The binder covers a patch of a DUF302 domain-containing protein from Actinomycetes that centers on one helix. Glutamates, arginines and small alanines line this helix, with acidic loops near one end and a short loop leading into a strand at the other. The binder, a 67-residue minibinder, lays its first two helices against this surface.

Target sequence: MDAYADPDGELGIGTVVHGDFDEVVERTRAAIAEGGFGVLTEIDVTATLRDKLGREIERLLILGACNPAFAAEALDASRDVSLVMPCNVVVREDPALGADAVRVVAMSPAAMGRMAGVAGLGDLMGRAEEMMRGIIGSLE

Starting binder: NEKERVKRMKRFLERLLKQMEKHKGDKFYFREARKVIRKLSKKYKDYPELKELFEEIERKIEEALSQ

Co-folded model of the target and the binder:
């Protein structure tokens, strides 16, 4: 029962990027674009928790990244893959890293494919995994 | 510190300029790049050593999107 195993920990492909938070967000967007993805959704978790609950956390932004050709192919295999799309890329501060470093962690497409349980999706998710690793690696 | 941040940004912009040659004809890429550059040029508007790079990148984006 190791459906969520991946080399970067729980479910992600991650790295530490040096720079301030806003700079790293923009560099992450550039890397996503260079990889052929677009950002379809964006959730400012920090602002949402502050506005809704009065709760303060470190800066945390979720970018929903989507490659249209990949998405079309995945949906052709099963519409239910929409439950795990777009691929989230989380950009967040980490108190353990100090002020000049930011974590960037993308959801592993291979882990998403295993969770979705759709037969025949493995090769597609493997290709997506390689693309996402290239994107995250370019930030290093 | 501030000087290290500016040096990192200069390296990033130089790399971006080179990458843009690989994406000629890709309007999707250039629309995304435009969003990024608009935000960064505003953030770094008071740093003259980056000004020429931002201007050249903006010119290339305009040319690519005006086709």
């Amino acid at each position: 029962m190791d459906a969520y195993a991946d080399p970067d920990g729980e479910l992600g492909i991650g790295t530490v990027v040096h720079g301030d938070f806003d700079e790293v967000v923009e560099r992450t967007r550039a890397a996503i674009a260079e990889g052929g993805f677009g950002v379809l959704t964006e959730i400012d978790v920090t602002a949402t928790l502050r506005d809704k609950l009065g709760r303060e956390i470190e800066r945390l932004l979720i970018l929903g990244a989507c490659n249209p050709a990949f998405a079309a192919e995945a949906l052709d295999a099963s519409r239910d893959v929409s439950l795990v799309m777009p691929c989230n890329v989380v950009v967040r501060e980490d108190p353990a890293l100090g002020a000049d470093a930011v974590r960037v962690v993308a959801m592993s497409p291979a882990a998403m494919g295993r969770m979705a349980g759709v037969a025949g999706l493995g090769d597609l998710m493997g290709r997506a995994e390689e693309m996402m690793r290239g994107i995250i690696g370019s930030l290093e | 510190n501030e000087k290290e941040r500016v040096k990192r940004m200069k390296r990033f912009l130089e790399r971006l300029l080179k990458q843009m040659e690989k994406h000629k004809g890709d309007k999707f890429y250039f629309r995304e790049a435009r969003k990024v550059i608009r935000k960064l040029s505003k953030k770094y508007k008071d740093y003259p050593e980056l000004k020429e790079l931002f201007e050249e990148i903006e010119r290339k984006i305009e040319e690519a999107l005006s086709q």

All structures and binding outcomes here are computed predictions, not measurements. Each trial is compared with the reference, the best design so far, which at first is the starting binder. Target residues are always labeled as such, and all other residues belong to the binder.

## Trial 1: Q19N and E32L

Together, Q19N and E32L are predicted to destabilize the complex severely. In the reference, Q19 on helix 1 rests against target E34, and E32 on helix 2 against target A33. One substitution shortens an amide side chain, and the other trades a carboxylate for a hydrocarbon that cannot form hydrogen bonds. The variant cannot be placed reliably on the target, so the cause is unresolved.

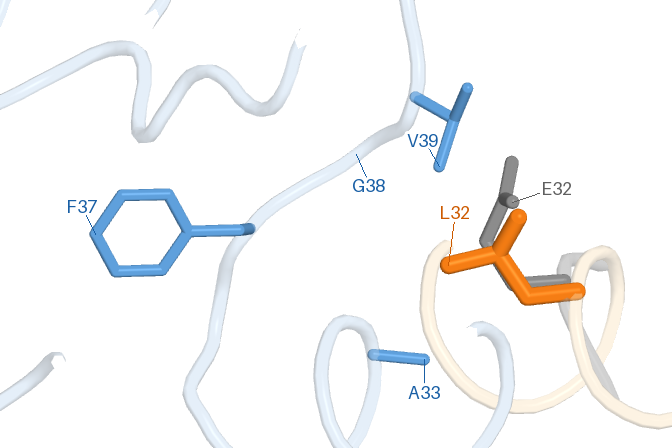
E32L, overlaid on the reference pose, with the old side chain in gray, the new one in orange and target A33, F37, G38 and V39 in blue. Only one of the repeated predictions is pictured each time, with dashes for its possible hydrogen bonds; the text counts only contacts that most of the models share.

## Trial 2: Y29F and E32Q

With Y29F and E32Q, the design is predicted to bind worse. Y29 on helix 2 lies over target A33 and E34, and E32 also meets target A33. Phenylalanine keeps the ring but lacks the hydroxyl, while glutamine keeps glutamate's shape without its charge. No dependable bound structure emerges, and the effects cannot be separated here.

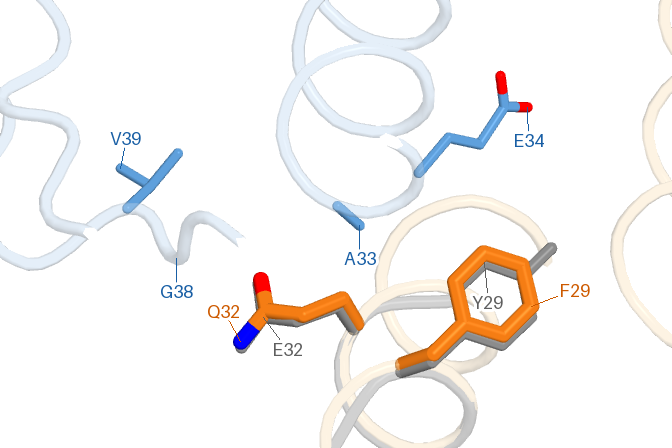
Y29F and E32Q beside target A33, E34, G38 and V39.

## Trial 3: R8N and L40I

The pair R8N and L40I is predicted to destabilize the complex. R8 on helix 1 hydrogen-bonds to the backbone of target H18 and forms salt bridges with target E23 and D100, while L40 on helix 2 touches target E26. The variant's placement is uncertain, but asparagine lacks arginine's reach and charge, and β-branched isoleucine may fit the helix less well.

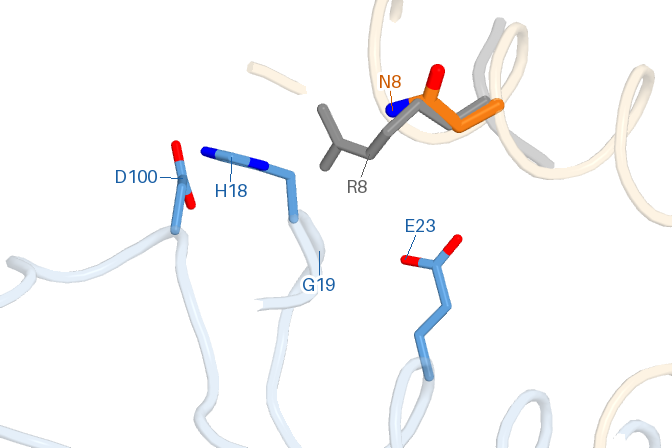
R8N with target H18, G19, E23 and D100.

## Trial 4: R5Y

R5Y alone yields a design predicted to bind worse. R5, near the start of helix 1, forms a salt bridge with target D20. The tyrosine's contacts cannot be assigned with confidence, but the result suggests that this acidic corner prefers a positive charge to a neutral ring.

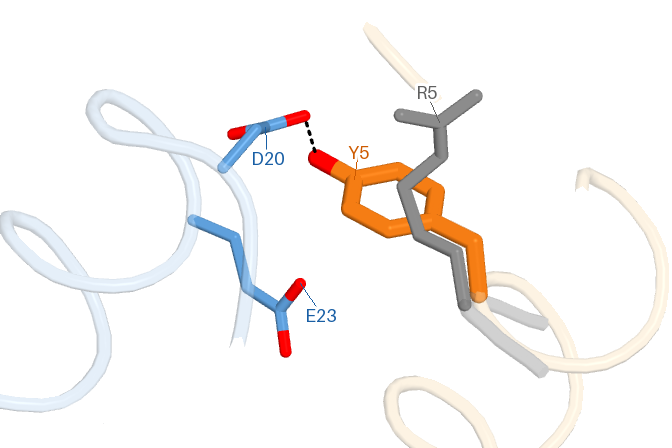
R5Y near target D20 and E23.

## Trial 5: D46N

D46N leaves predicted binding about the same. The position lies in a binder loop, where neither residue makes lasting contact with the target, which probably explains why removing the charge matters little. The starting binder remains the reference.

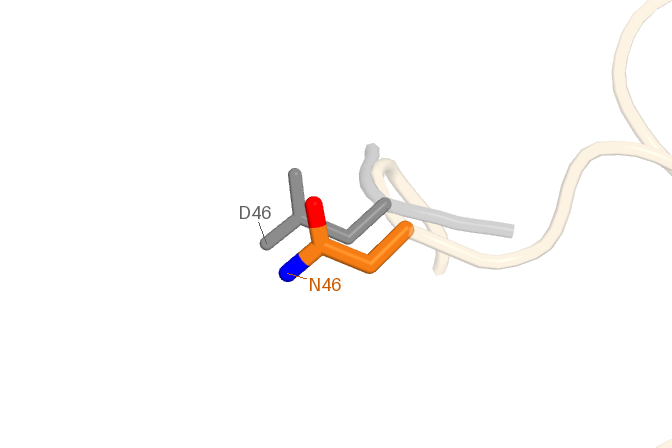
D46N, with no target residue close enough to draw.

## Trial 6: K39R and K43R

K39R and K43R, both on helix 2, are predicted to stabilize the complex. R39 behaves like the lysine, pairing with target E26 while lying near the like charge of target R29. R43 keeps the salt bridge to target D20 and adds one to target D22, against which it also packs. Elsewhere, H23 gains a hydrogen bond to target E34 as R15 loses its salt bridge there.

Arginine's broad guanidinium group can span neighboring carboxylates, so position 43 is a plausible source of the gain, though it is not tested alone. Both substitutions enter the reference.

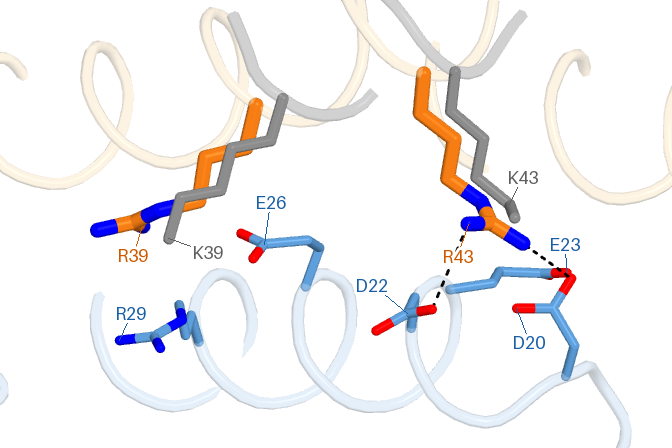
K39R and K43R facing target D20, D22, E23, E26 and R29.

## Trial 7: Q19G and Y44F

The design carrying Q19G and Y44F is predicted to bind better. Glycine gives up most of Q19's contact with target E34. On helix 2, Y44 only grazes target E23 in the current reference, whereas F44 settles against it. The salt bridge to target E23 also passes from R8 to R5.

A ring without a hydroxyl may sit more easily along the glutamate's methylene groups, but either substitution could be responsible. Both are carried forward.

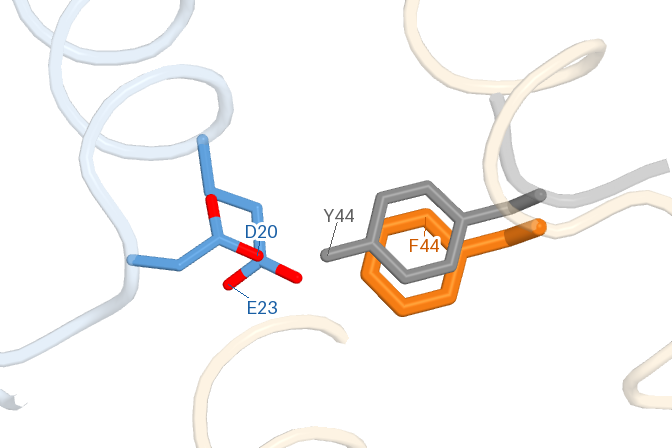
Y44F next to target D20 and E23.

## Trial 8: F28K and F44Y

Combining F28K with F44Y is predicted to destabilize the complex greatly. F28 on helix 2 covers target F37 and G38, where glycine leaves a flat stretch of backbone open to a ring. A flexible, charged lysine is probably a poor match there. However, F44Y also restores the hydroxyl beside target E23, and no reliable binding mode is found to distinguish the effects.

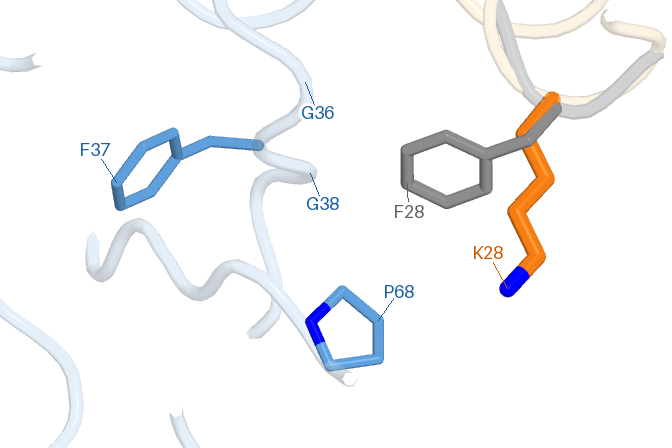
F28K, overlaid on the reference pose, with target G36, F37, G38 and P68.

## Trial 9: R8N and Y29K

Much worse binding is predicted for R8N with Y29K. The substitutions reach opposite ends of the interface: R8 holds target H18 and D100, and Y29 covers target A33 and E34. The new contacts are uncertain, but losing the long cation, the aromatic face or both could account for the result.

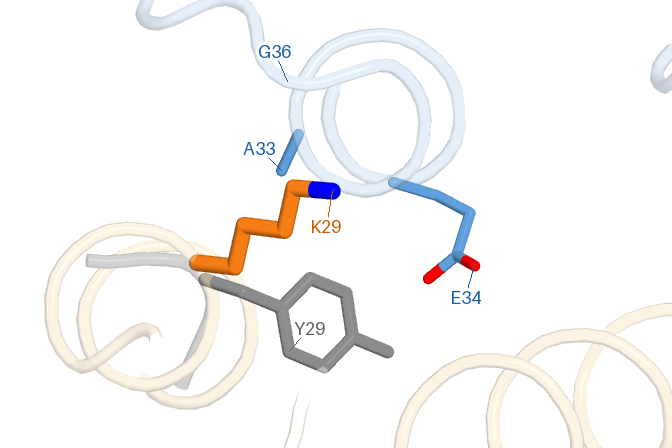
Y29K with target A33, E34 and G36.

## Trial 10: R8S and F12Y

R8S and F12Y, a turn apart on helix 1, are predicted to destabilize the complex strongly. Serine is too short to reproduce R8's links to target H18 and D100. F12 lies on target R27 and A30, where an added hydroxyl might be awkward to bury. Both explanations are tentative, since the variant has no trustworthy bound structure.

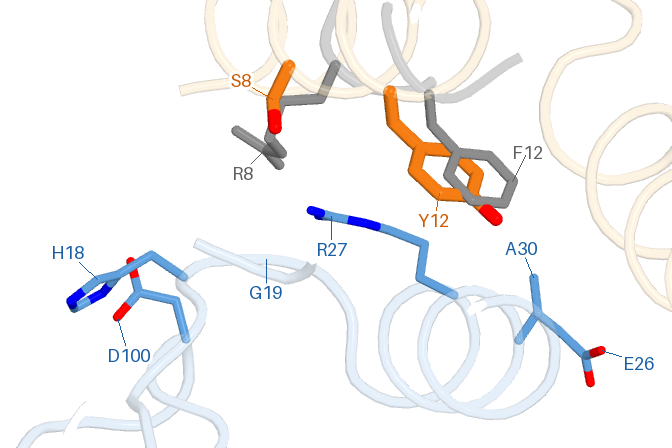
R8S and F12Y among target H18, G19, E26, R27, A30 and D100.

## Trial 11: Y29L and F44K

After Y29L and F44K, the design is predicted to bind far worse. Helix 2 loses both the ring over target A33 and E34 and the ring against target E23. Lysine might seem a natural partner for target E23, but any attraction appears insufficient to offset the combined losses. Where the new side chains would sit is unclear.

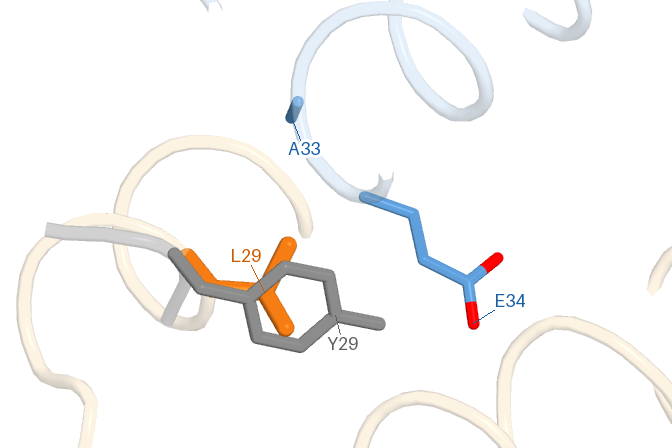
Y29L beside target A33 and E34.

## Trial 12: R8Y and F12D

A large destabilization is predicted for R8Y with F12D. Tyrosine cannot replace the salt bridge from R8 to target D100. Aspartate could in principle pair with target R27, but it removes the nonpolar cover from target A30 and brings negative charge to a largely acidic surface. Without a well-defined complex, these remain chemical inferences.

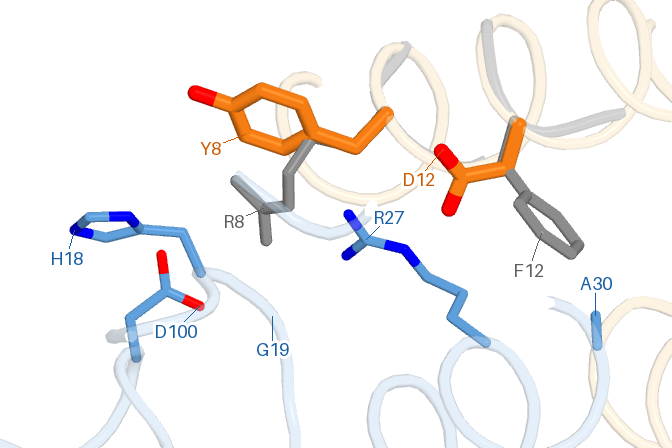
R8Y and F12D, overlaid on the reference pose, with target H18, G19, R27, A30 and D100.

## Trial 13: Y29K

On its own, Y29K is predicted to destabilize the complex severely, so it does not need R8N, its partner in trial 9, to do damage. The binder no longer takes up a clear position, even though target E34 offers lysine an opposite charge. The broad contact of the tyrosine with target A33 and E34 seems to matter more than a possible salt bridge.

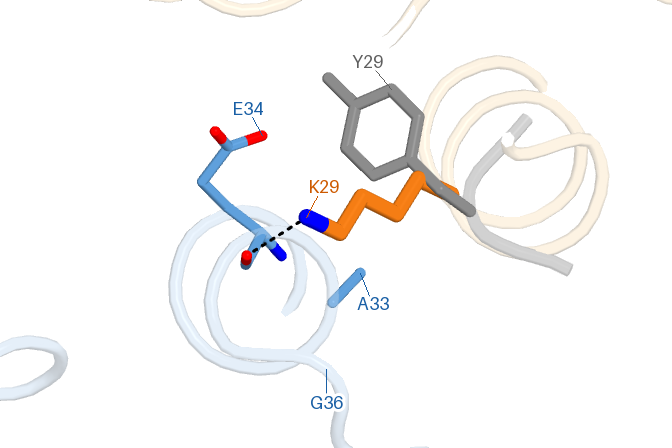
Y29K near target A33, E34 and G36.

## Trial 14: R5A and F12L

The variant with R5A and F12L is predicted to bind worse. Alanine loses R5's salt bridges to target D20 and E23, while leucine still meets target R27 and A30. R8 leaves target H18 and D100 and pairs with target E23 instead. New contacts from F28 to target P68 and from E32 to target G38 apparently do not compensate. The disturbed polar network is a plausible cause, although leucine's smaller surface may contribute.

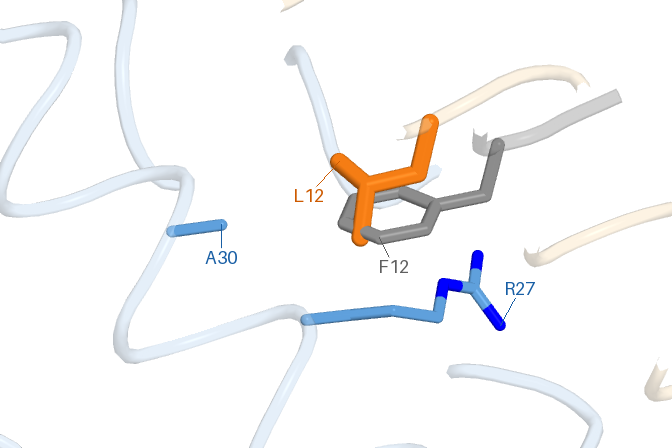
F12L against target R27 and A30.

## Trial 15: F28W and A33I

F28W and A33I, which enlarge side chains on helix 2, are predicted to stabilize the complex. W28 stays on target G38 and reaches target P68 in place of target F37. The binder's A33 has no persistent target contact, but I33 reaches target A30. L40 and R43 also engage target E23, while R5 lets go of target D20, E32 of target A33, and V36 of target A30.

Larger nonpolar groups probably fill the space over small target residues more fully, though their separate contributions are unknown. This variant becomes the reference.

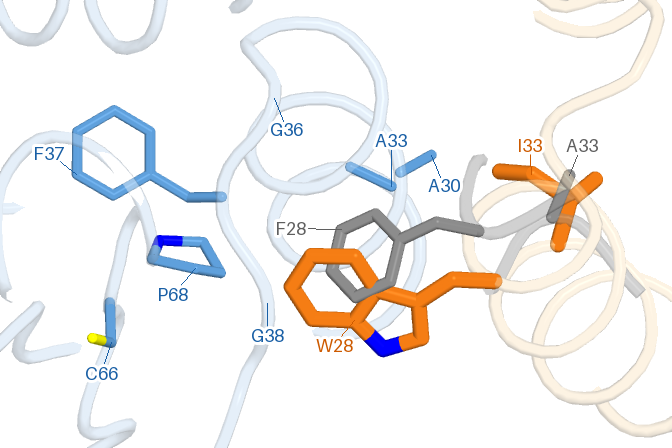
F28W and A33I with target A30, A33, G36, F37, G38, C66 and P68.

## Trial 16: H23K

H23K makes essentially no difference to predicted stability. H23 on helix 1 leans on target E34 and hydrogen-bonds to it. Lysine keeps the packing and bonds to that residue's backbone, while R15 gains a hydrogen bond to the backbone of target S138. One donor seems to serve about as well as the other, and the reference keeps H23.

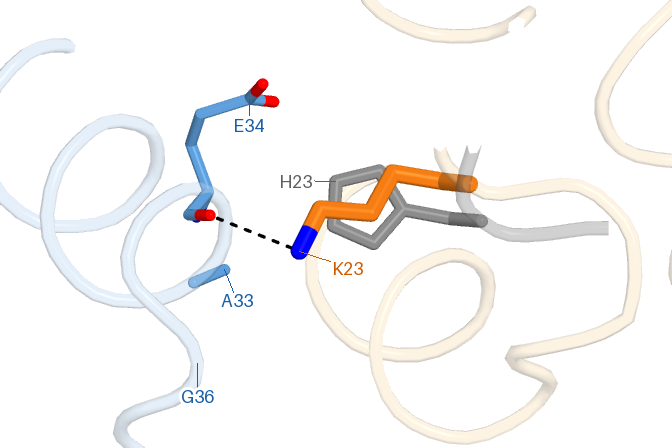
H23K alongside target A33, E34 and G36.

## Trial 17: M9L and L16E

With M9L and L16E on helix 1, binding is predicted to be worse. L9 preserves methionine's contact with target E23. L16 only skims target E34, but E16 puts a negative charge near that carboxylate. The salt bridges from R5 to target E23 and from R8 to target D100 disappear as R8 shifts toward target E23 and R27. Repulsion at position 16 is a reasonable explanation, though M9L cannot be excluded.

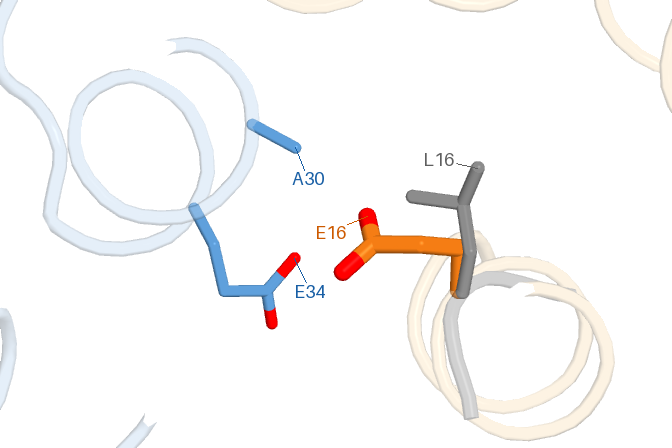
L16E near target A30 and E34.

## Trial 18: F12S and K22N

F12S with K22N is predicted to destabilize the complex sharply. Serine hydrogen-bonds to target R27 but gives up the ring's packing on target R27 and A30. Position 22, farther along helix 1, scarcely meets target E34 before or after. Elsewhere, L40 slips off target E23, and H23 gains a bond to the backbone of target E34. The contacts point to the missing ring as the likelier cause, without isolating it.

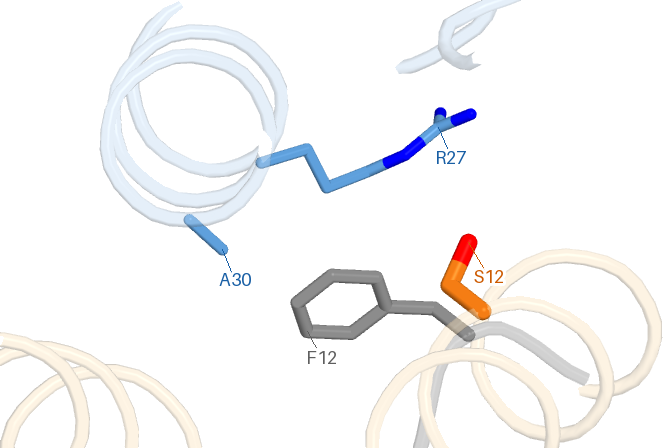
F12S with target R27 and A30.

## Trial 19: E32Q

With E32Q alone, the design is predicted to bind better. E32 makes only glancing contact with target A33 in the reference. Q32 packs against it and hydrogen-bonds to the backbone of target F37 and V39, although Y29 loses a hydrogen bond to target E34. An amide can both donate and accept hydrogen bonds, which probably suits exposed backbone better than a carboxylate that only accepts.

E32Q is kept. Its different fate in trial 2 may reflect the accompanying Y29F or the earlier sequence background.

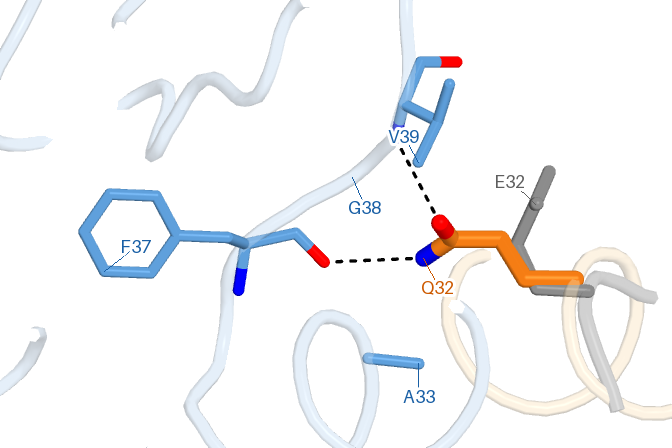
E32Q beside target A33, F37, G38 and V39.

## The resulting design

The best design is that of trial 19, which carries Q19G, F28W, E32Q, A33I, K39R, K43R and Y44F. It is predicted to bind far better than the starting binder, and its interface is modeled with confidence.

Final binder: NEKERVKRMKRFLERLLKGMEKHKGDKWYFRQIRKVIRRLSKRFKDYPELKELFEEIERKIEEALSQ

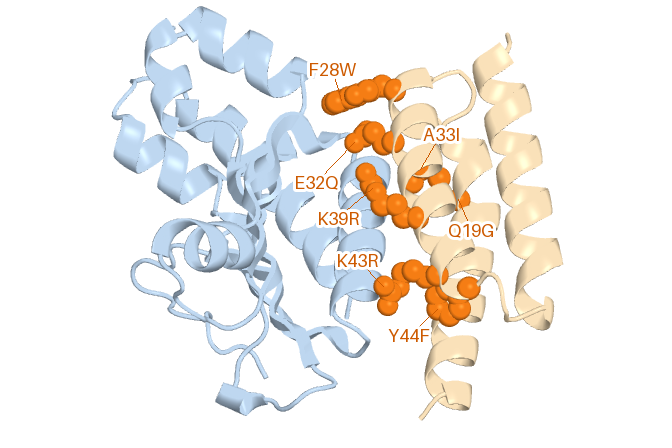
The whole final complex, with the target in pale blue, the binder in pale orange and side chains that differ from the start as orange spheres.

## What this target wants from a binder

At the acidic end of the site, the predictions favor arginines: R5 for target E23, R8 for target D100 and the backbone of target H18, R39 for target E26, and R43 for target D20, D22 and E23. Nonpolar M9, L40 and F44 pack around target E23.

Along the middle of the target helix, they favor substantial rings and nonpolar side chains, with F12 and I33 over target A30 and Y29 over target A33 and E34. At the strand end, they favor a large aromatic at position 28, against target F37, G38 and P68, and a neutral amide at position 32 to pair with the target backbone. Position 23 tolerates lysine, and loop position 46 tolerates asparagine.

The predictions disfavor removing the positive charge at position 5 or 8, placing an acid beside target E34, and exchanging interface rings for small or charged residues, even where an opposite charge lies nearby. That evidence is most direct for R5Y and Y29K, which are tested alone, while the rest comes from paired substitutions.